# Nanobody changes against a DUF1885 family protein

The target is a DUF1885 family protein from Priestia koreensis.

Target sequence: MDVEHISYIHLTSTSTQKSITFEELKTWLTYYENLLTKTGQQLNWEYEQTGFPYKVMETESSLYLKGTLPQYYSILLDITVTDETAAIKIALPSKATHGDKGKANELAKFLAKKLKGQLQLFNGRIMSF

Starting nanobody, numbered sequentially along the chain: QVQLVESGGGLVQAGGSLRLSCAASGSISGILAMGWYRQAPGKQRELVATIYYNGSTKYADSVKGRFTISRDNAKNTVYLQMNSLKPEDTAVYYCRHVLSKGGSLEKYWGQGTQVTVSS

The predicted pose of the binder on its target:
Amino acid sequence: MDVEHISYIHLTSTSTQKSITFEELKTWLTYYENLLTKTGQQLNWEYEQTGFPYKVMETESSLYLKGTLPQYYSILLDITVTDETAAIKIALPSKATHGDKGKANELAKFLAKKLKGQLQLFNGRIMSF
Amino acid sequence: QVQLVESGGGLVQAGGSLRLSCAASGSISGILAMGWYRQAPGKQRELVATIYYNGSTKYADSVKGRFTISRDNAKNTVYLQMNSLKPEDTAVYYCRHVLSKGGSLEKYWGQGTQVTVSS
Repeated sequence: MDVEHISYIHLTSTSTQKSITFEELKTWLTYYENLLTKTGQQLNWEYEQTGFPYKVMETESSLYLKGTLPQYYSILLDITVTDETAAIKIALPSKATHGDKGKANELAKFLAKKLKGQLQLFNGRIMSF
Repeated sequence: QVQLVESGGGLVQAGGSLRLSCAASGSISGILAMGWYRQAPGKQRELVATIYYNGSTKYADSVKGRFTISRDNAKNTVYLQMNSLKPEDTAVYYCRHVLSKGGSLEKYWGQGTQVTVSS
């Protein structure tokens, strides 16, 4: 199967919350989208060069970001649980571009900072917030 | 509060089938996972099968191909279809739900139902 690139935001005892619902995650994504749209407008960026070149998509069982420009394909999001912890999983599908990876890293850092989560970056490094 | 009620256990001959059900009631929004664990005498409780909020599943190696987890979201019920039962499947089976409630990760267990597989 194709190589997968996965990042996690682990929700720990020091995080703002120990778990997250599908709806809460969707709310954070909408908030992030709005934030980057406003930032792009203030900096007079062209729409094709916005900081969030995706549309938030929801299916019956998943949430993903669908690219709106040729350089961006898709970013997948999921909520995982173990016996003790919950995490947000950010995954790059096999057709993901370098642009997708860059935007996914930015999103992962944003979520980890806001939730005070433990970020496992795509390169395996761990950052705590 | 969440309450889990299991049913469907019993005595069955090797090679037979049983279907376990677990109905959830109470404040059940925010479900992240529903699953089944089992505990045989003298052994630690072990995962049998889990179905996650997105529909994906995970099975213990010992039951793959024989057991199937499923759910009915309208009835807040999770099922375990157990086929080709073996004496080694004899255990108390526990339903577990994992919910995100108010930012907390909450785990709820059923009372357990006995499954006995005779040879």

Every structure and binding outcome here is computed rather than measured.

## Mutant 1

Y52K and N54E alter the binder's CDR2, where Y52 rests against target V81 and N54 hydrogen-bonds to target S61 and D78. Do they favour or disfavour binding?

Prediction: They strongly disfavour it. No reliable binding mode emerges. Lysine may cover valine poorly, and glutamate may repel D78. The starting design remains the incumbent, the best so far.

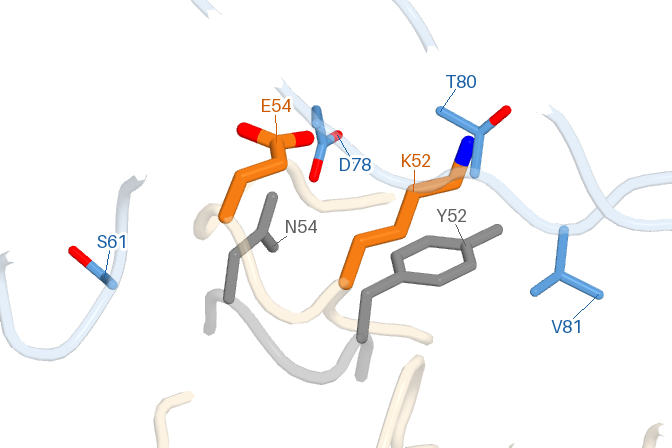
Y52K and N54E near target S61, D78 and V81, with old side chains gray, new ones orange and target residues blue. Dashes in these pictures mark polar contacts in a single prediction; some don't hold up in repeat predictions, and the text doesn't count them.

## Mutant 2

Y52N replaces the ring against target V81, while S100L replaces a CDR3 serine that hydrogen-bonds to target S19 and the I20 backbone. What would you expect?

Prediction: Expect much weaker binding, with no dependable placement. Asparagine offers little nonpolar surface and leucine has no hydroxyl, so either could be responsible.

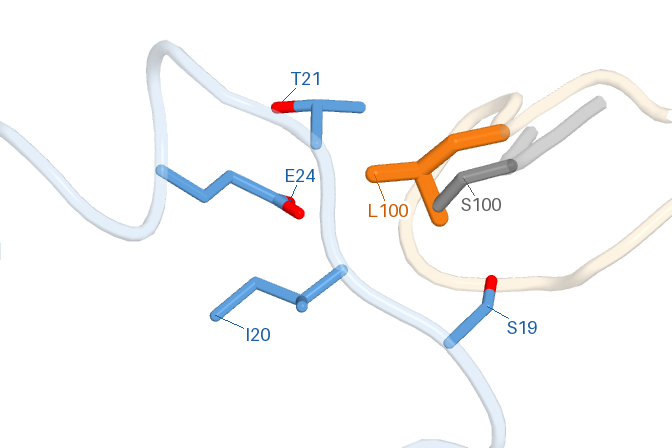
S100L beside target S19, I20 and T21, overlaid on the incumbent's pose.

## Mutant 3

G30I enlarges a CDR1 residue that grazes target T21, and L105F enlarges a CDR3 residue lying against target S19 and T85. How does this mutant fare against the incumbent?

Prediction: It fares far worse. The model cannot place it convincingly, perhaps because one or both sites lack room.

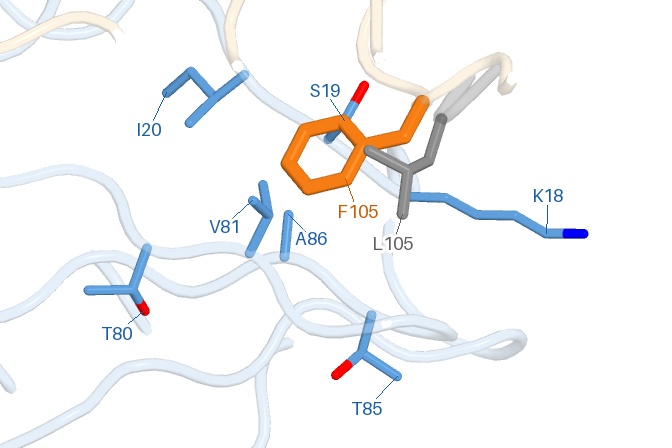
L105F near target S19, V81 and T85, overlaid on the incumbent's pose.

## Mutant 4

Y53W comes with S100Q. Binder Y53 sits against target F22 and I79 and hydrogen-bonds to D78 and the I79 backbone, while binder S100 bonds to the target's S19 and I20. Does the pair sacrifice binding strength?

Prediction: Yes, a great deal, and the pose becomes uncertain. Glutamine may be too long to reproduce serine's bonds, though this pair alone cannot assign blame.

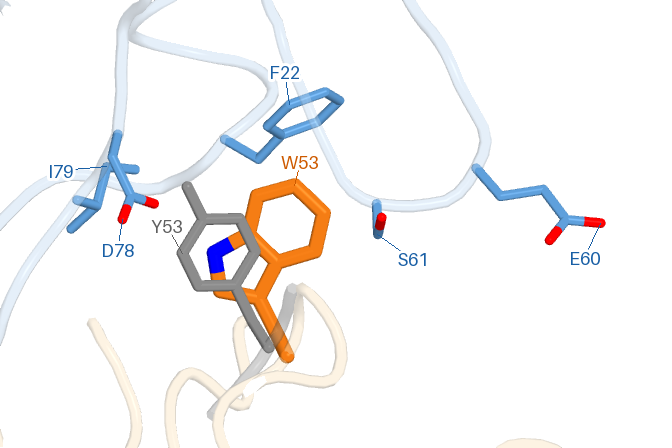
Y53W near target F22, D78 and I79, overlaid on the incumbent's pose.

## Mutant 5

Y53R replaces the ring against target F22 and I79, and L105N replaces the leucine against target S19 and T85. Is the pair beneficial, detrimental or neutral?

Prediction: Highly detrimental. No trustworthy complex results. Both changes put polar groups where nonpolar surfaces met, which probably costs packing.

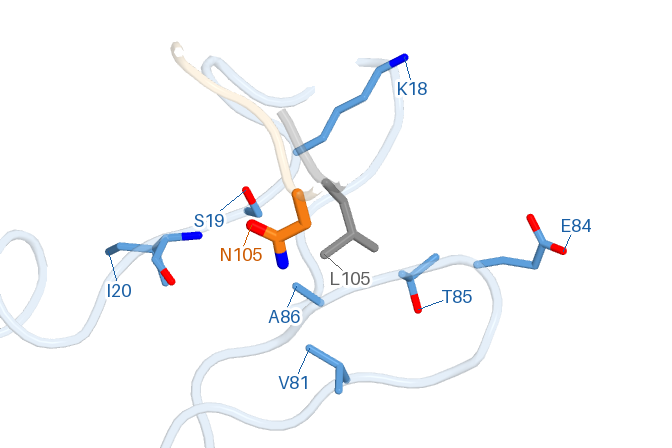
L105N near target S19 and T85, overlaid on the incumbent's pose.

## Mutant 6

Y53V shrinks the side chain against target F22. G103Q replaces a CDR3 glycine whose backbone hydrogen-bonds to the backbone of target K18 and S19. Comment on whether they favour binding.

Prediction: They strongly disfavour it, leaving the docking unresolved. Valine may be too short to replace the ring, and glutamine may disturb the close backbone pairing.

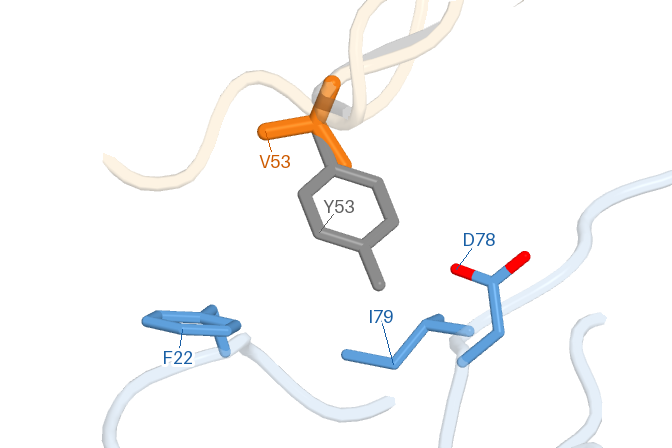
Y53V near target F22, D78 and I79, overlaid on the incumbent's pose.

## Mutant 7

Y53D and N54T replace two binder residues that both hydrogen-bond to D78, on a target strand. What should you expect?

Prediction: Expect far weaker binding. No clear pose is found. Aspartate removes the aromatic surface and may repel D78, while threonine may not reproduce asparagine's bonds.

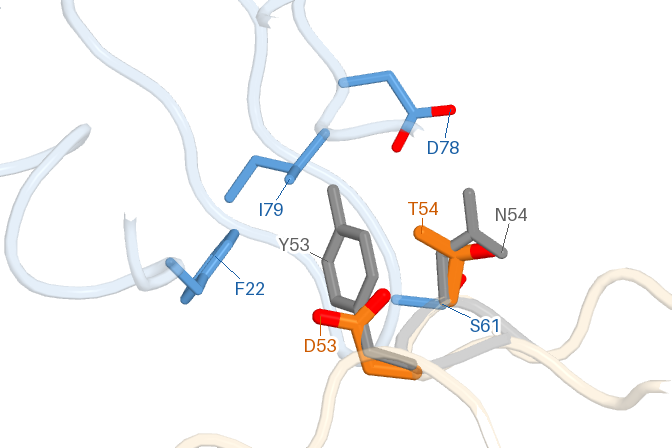
Y53D and N54T near target F22, S61 and D78, overlaid on the incumbent's pose.

## Mutant 8

S100L and G103D replace two small CDR3 residues that hydrogen-bond to the target loop spanning K18 to I20. How does the mutant compare with the incumbent?

Prediction: It does much worse and has no credible placement. Larger side chains plausibly keep the two loops from approaching closely.

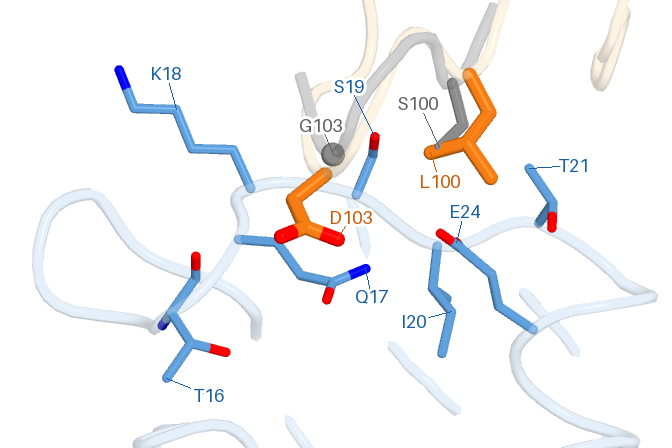
S100L and G103D along target K18 to T21, overlaid on the incumbent's pose.

## Mutant 9

Y53N replaces the tyrosine against target F22 and I79, and S100H replaces the serine bonded to target S19 and I20. Is binding strength sacrificed?

Prediction: Yes, heavily. The model settles on no convincing complex. Both newcomers can hydrogen-bond, which suggests that size and shape matter too.

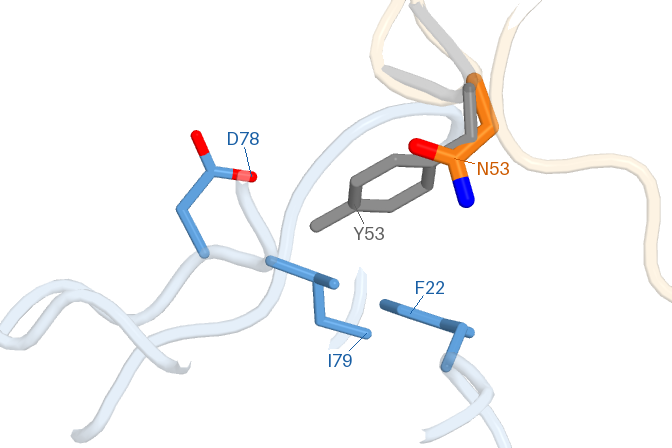
Y53N near target F22, D78 and I79, overlaid on the incumbent's pose.

## Mutant 10

Y53W now comes with K101Q. Binder Y53 contacts target F22, D78 and I79, whereas K101 in CDR3 only brushes target S19. Which label fits: beneficial, detrimental or neutral?

Prediction: Beneficial. W53 gives up tyrosine's hydrogen bonds and lies against target F22, S61 and S62, while Q101 still only brushes S19. Binder N54 gains packing on target D78, as does S100 on target T21, although G103 loses one bond to S19.

The broader ring may fit this patch better, but neither change is tested alone. Tryptophan is evidently tolerated, which points to S100Q as the likely problem in mutant 4. This mutant becomes the incumbent.

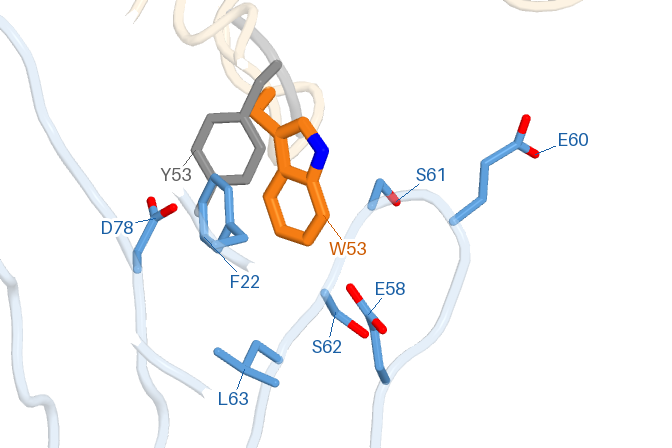
Y53W beside target F22, S61, S62 and D78.

## Mutant 11

S56N changes a CDR2 residue with no lasting target contact. S104E changes a CDR3 residue whose backbone hydrogen-bonds to target S19. Do they favour or disfavour binding?

Prediction: They favour it. E104 keeps the backbone bond and adds a salt bridge to target K18, while N56 still makes no steady contact. The charge pair is the likelier explanation, though it is not isolated. Both changes carry forward.

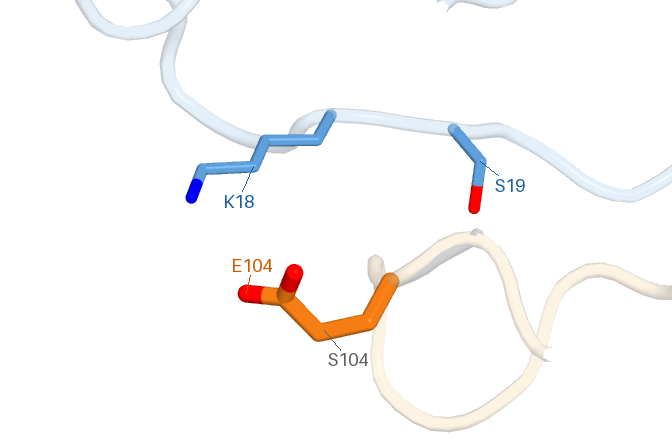
S104E beside target K18 and S19.

## Mutant 12

E104D shortens the acid paired with target K18, and L105F replaces the leucine that now contacts target S19, T85 and A86. What would you expect against the incumbent?

Prediction: Expect much weaker binding, without a reliable pose. Aspartate may fall short of K18. L105F also appears in mutant 3, making a poorly fitting ring a reasonable suspect.

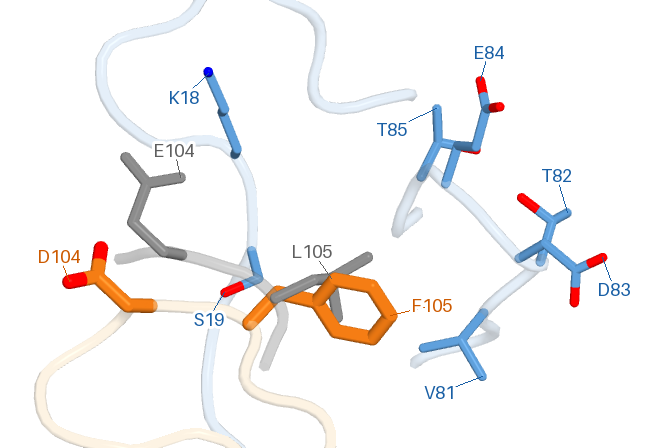
E104D and L105F near target K18, S19 and T85, overlaid on the incumbent's pose.

## Mutant 13

S100D puts a charge on a residue nestled against target S19, I20 and T21. L105G removes the side chain against target S19, T85 and A86. How does the mutant fare?

Prediction: Far worse, with its placement in doubt. Aspartate cannot donate a hydrogen bond as serine does, and glycine probably leaves a gap.

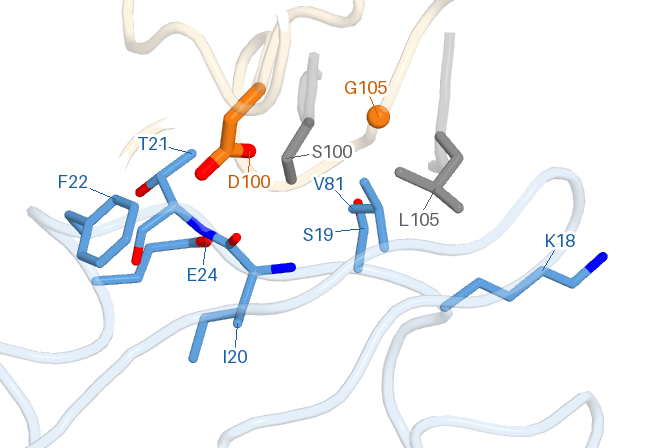
S100D and L105G near target S19, I20 and T21, overlaid on the incumbent's pose.

## Mutant 14

S100V replaces the serine bonded to target S19 and I20, and Q101T changes its neighbour, which skims target S19. Does this cost binding strength?

Prediction: Yes, a large amount, and no firm pose remains. Valine is fairly small but branched and lacks a hydroxyl. Since position 101 contributes little contact, S100V seems the likelier cause.

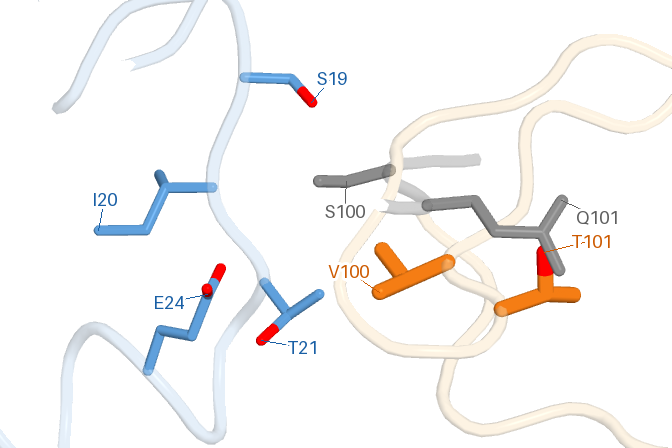
S100V and Q101T near target S19, I20 and T21, overlaid on the incumbent's pose.

## Mutant 15

G30F adds a ring where the binder just reaches target T21, and S100D replaces the serine against target S19 to T21. Choose a label: beneficial, detrimental or neutral.

Prediction: Severely detrimental. The model finds no persuasive docking. Phenylalanine may crowd the target, but losing serine's hydrogen bonds could be enough.

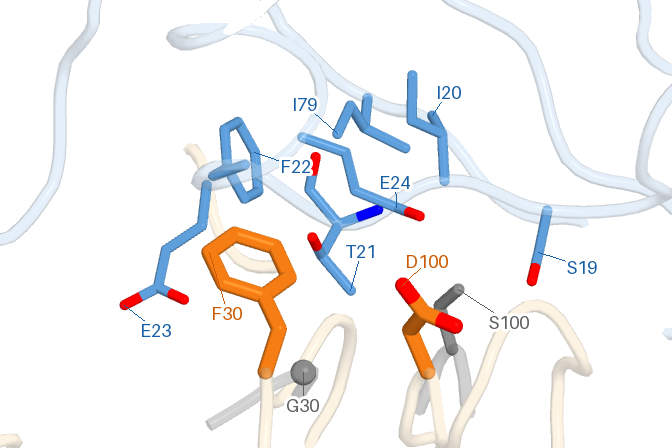
G30F and S100D near target S19 to F22, overlaid on the incumbent's pose.

## Mutant 16

I31L in CDR1 and E106V in CDR3 change two binder residues with no persistent target contact. Comment on whether they favour binding.

Prediction: They favour it. L31 lightly touches target F22, and V106 still has no steady partner. These contacts do not explain the gain, which might come from subtle shifts in loop shape. Both changes join the incumbent.

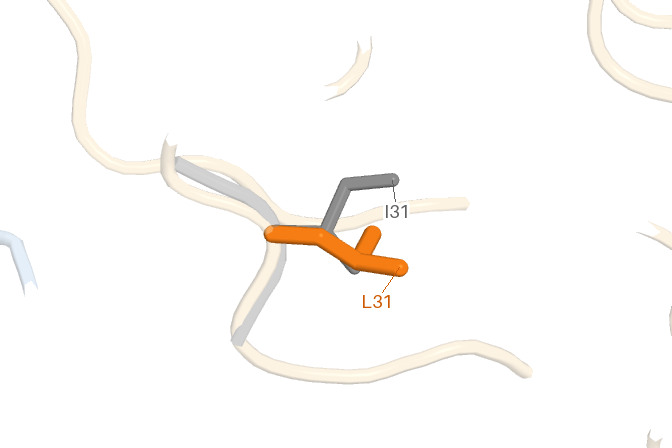
I31L, with no target residue close enough to be drawn.

## Mutant 17

W53S removes the ring against target F22, S61 and S62, and N54L replaces the amide hydrogen-bonded to target D78. What would you expect?

Prediction: Expect far weaker binding. S53 retains only F22, while L54 spreads across target F22, S61, S62, L63 and D78 without the hydrogen bond. In the binder's framework, R71 gains a bond to the backbone of target E60, and N73 loses its packing on E60. Leucine's added contacts apparently cannot make up for the missing ring and polar partner for D78.

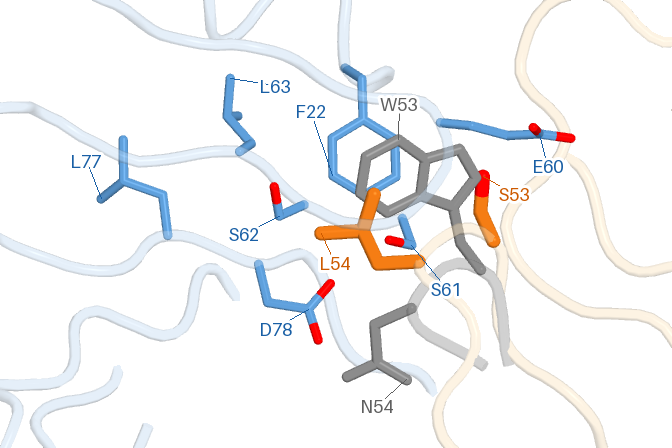
W53S and N54L near target F22, S61, S62, L63 and D78.

## What the target wants

The best design is mutant 16, which carries I31L, Y53W, S56N, K101Q, S104E and E106V. It is predicted to bind far better than the starting nanobody, with a confidently modelled interface.

Final sequence: QVQLVESGGGLVQAGGSLRLSCAASGSISGLLAMGWYRQAPGKQRELVATIYWNGNTKYADSVKGRFTISRDNAKNTVYLQMNSLKPEDTAVYYCRHVLSQGGELVKYWGQGTQVTVSS

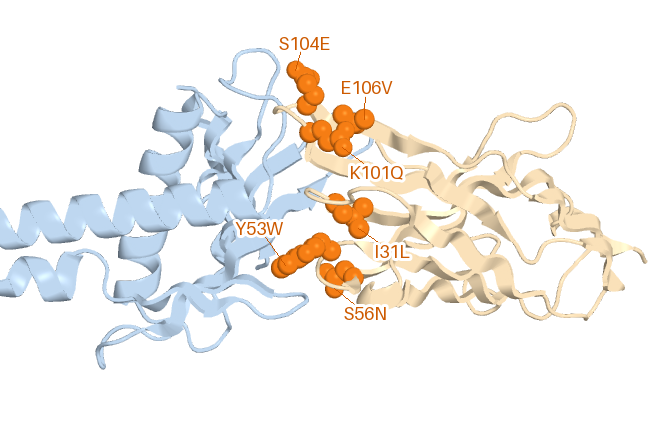
The whole final complex, with the target pale blue, the binder pale orange and side chains that differ from the start as orange spheres.

The predictions favor nonpolar cover for F22 on a target helix and for I79 and V81 on a strand. Binder L32 touches all three, Y52 covers V81, and a large aromatic at 53 meets F22, with tryptophan in the best design. Beside them, binder N54 supplies an amide for target D78, and framework N73 hydrogen-bonds to target E60.

Along the target loop from K18 to T21, they favor a small hydroxyl at binder 100, glycine at 103 and glutamate at 104 to pair with K18. Binder L105 fits against target S19, T85 and A86, while R96 forms a salt bridge with target D83 and K107 bonds to its backbone.

The changes to avoid are replacing binder S100, N54 or L105, removing the ring at 52 or 53, enlarging G30 or G103, and perhaps shortening E104. Every mutant with such a change is predicted to bind far worse, although the changes come in pairs, so blame on any one remains an inference.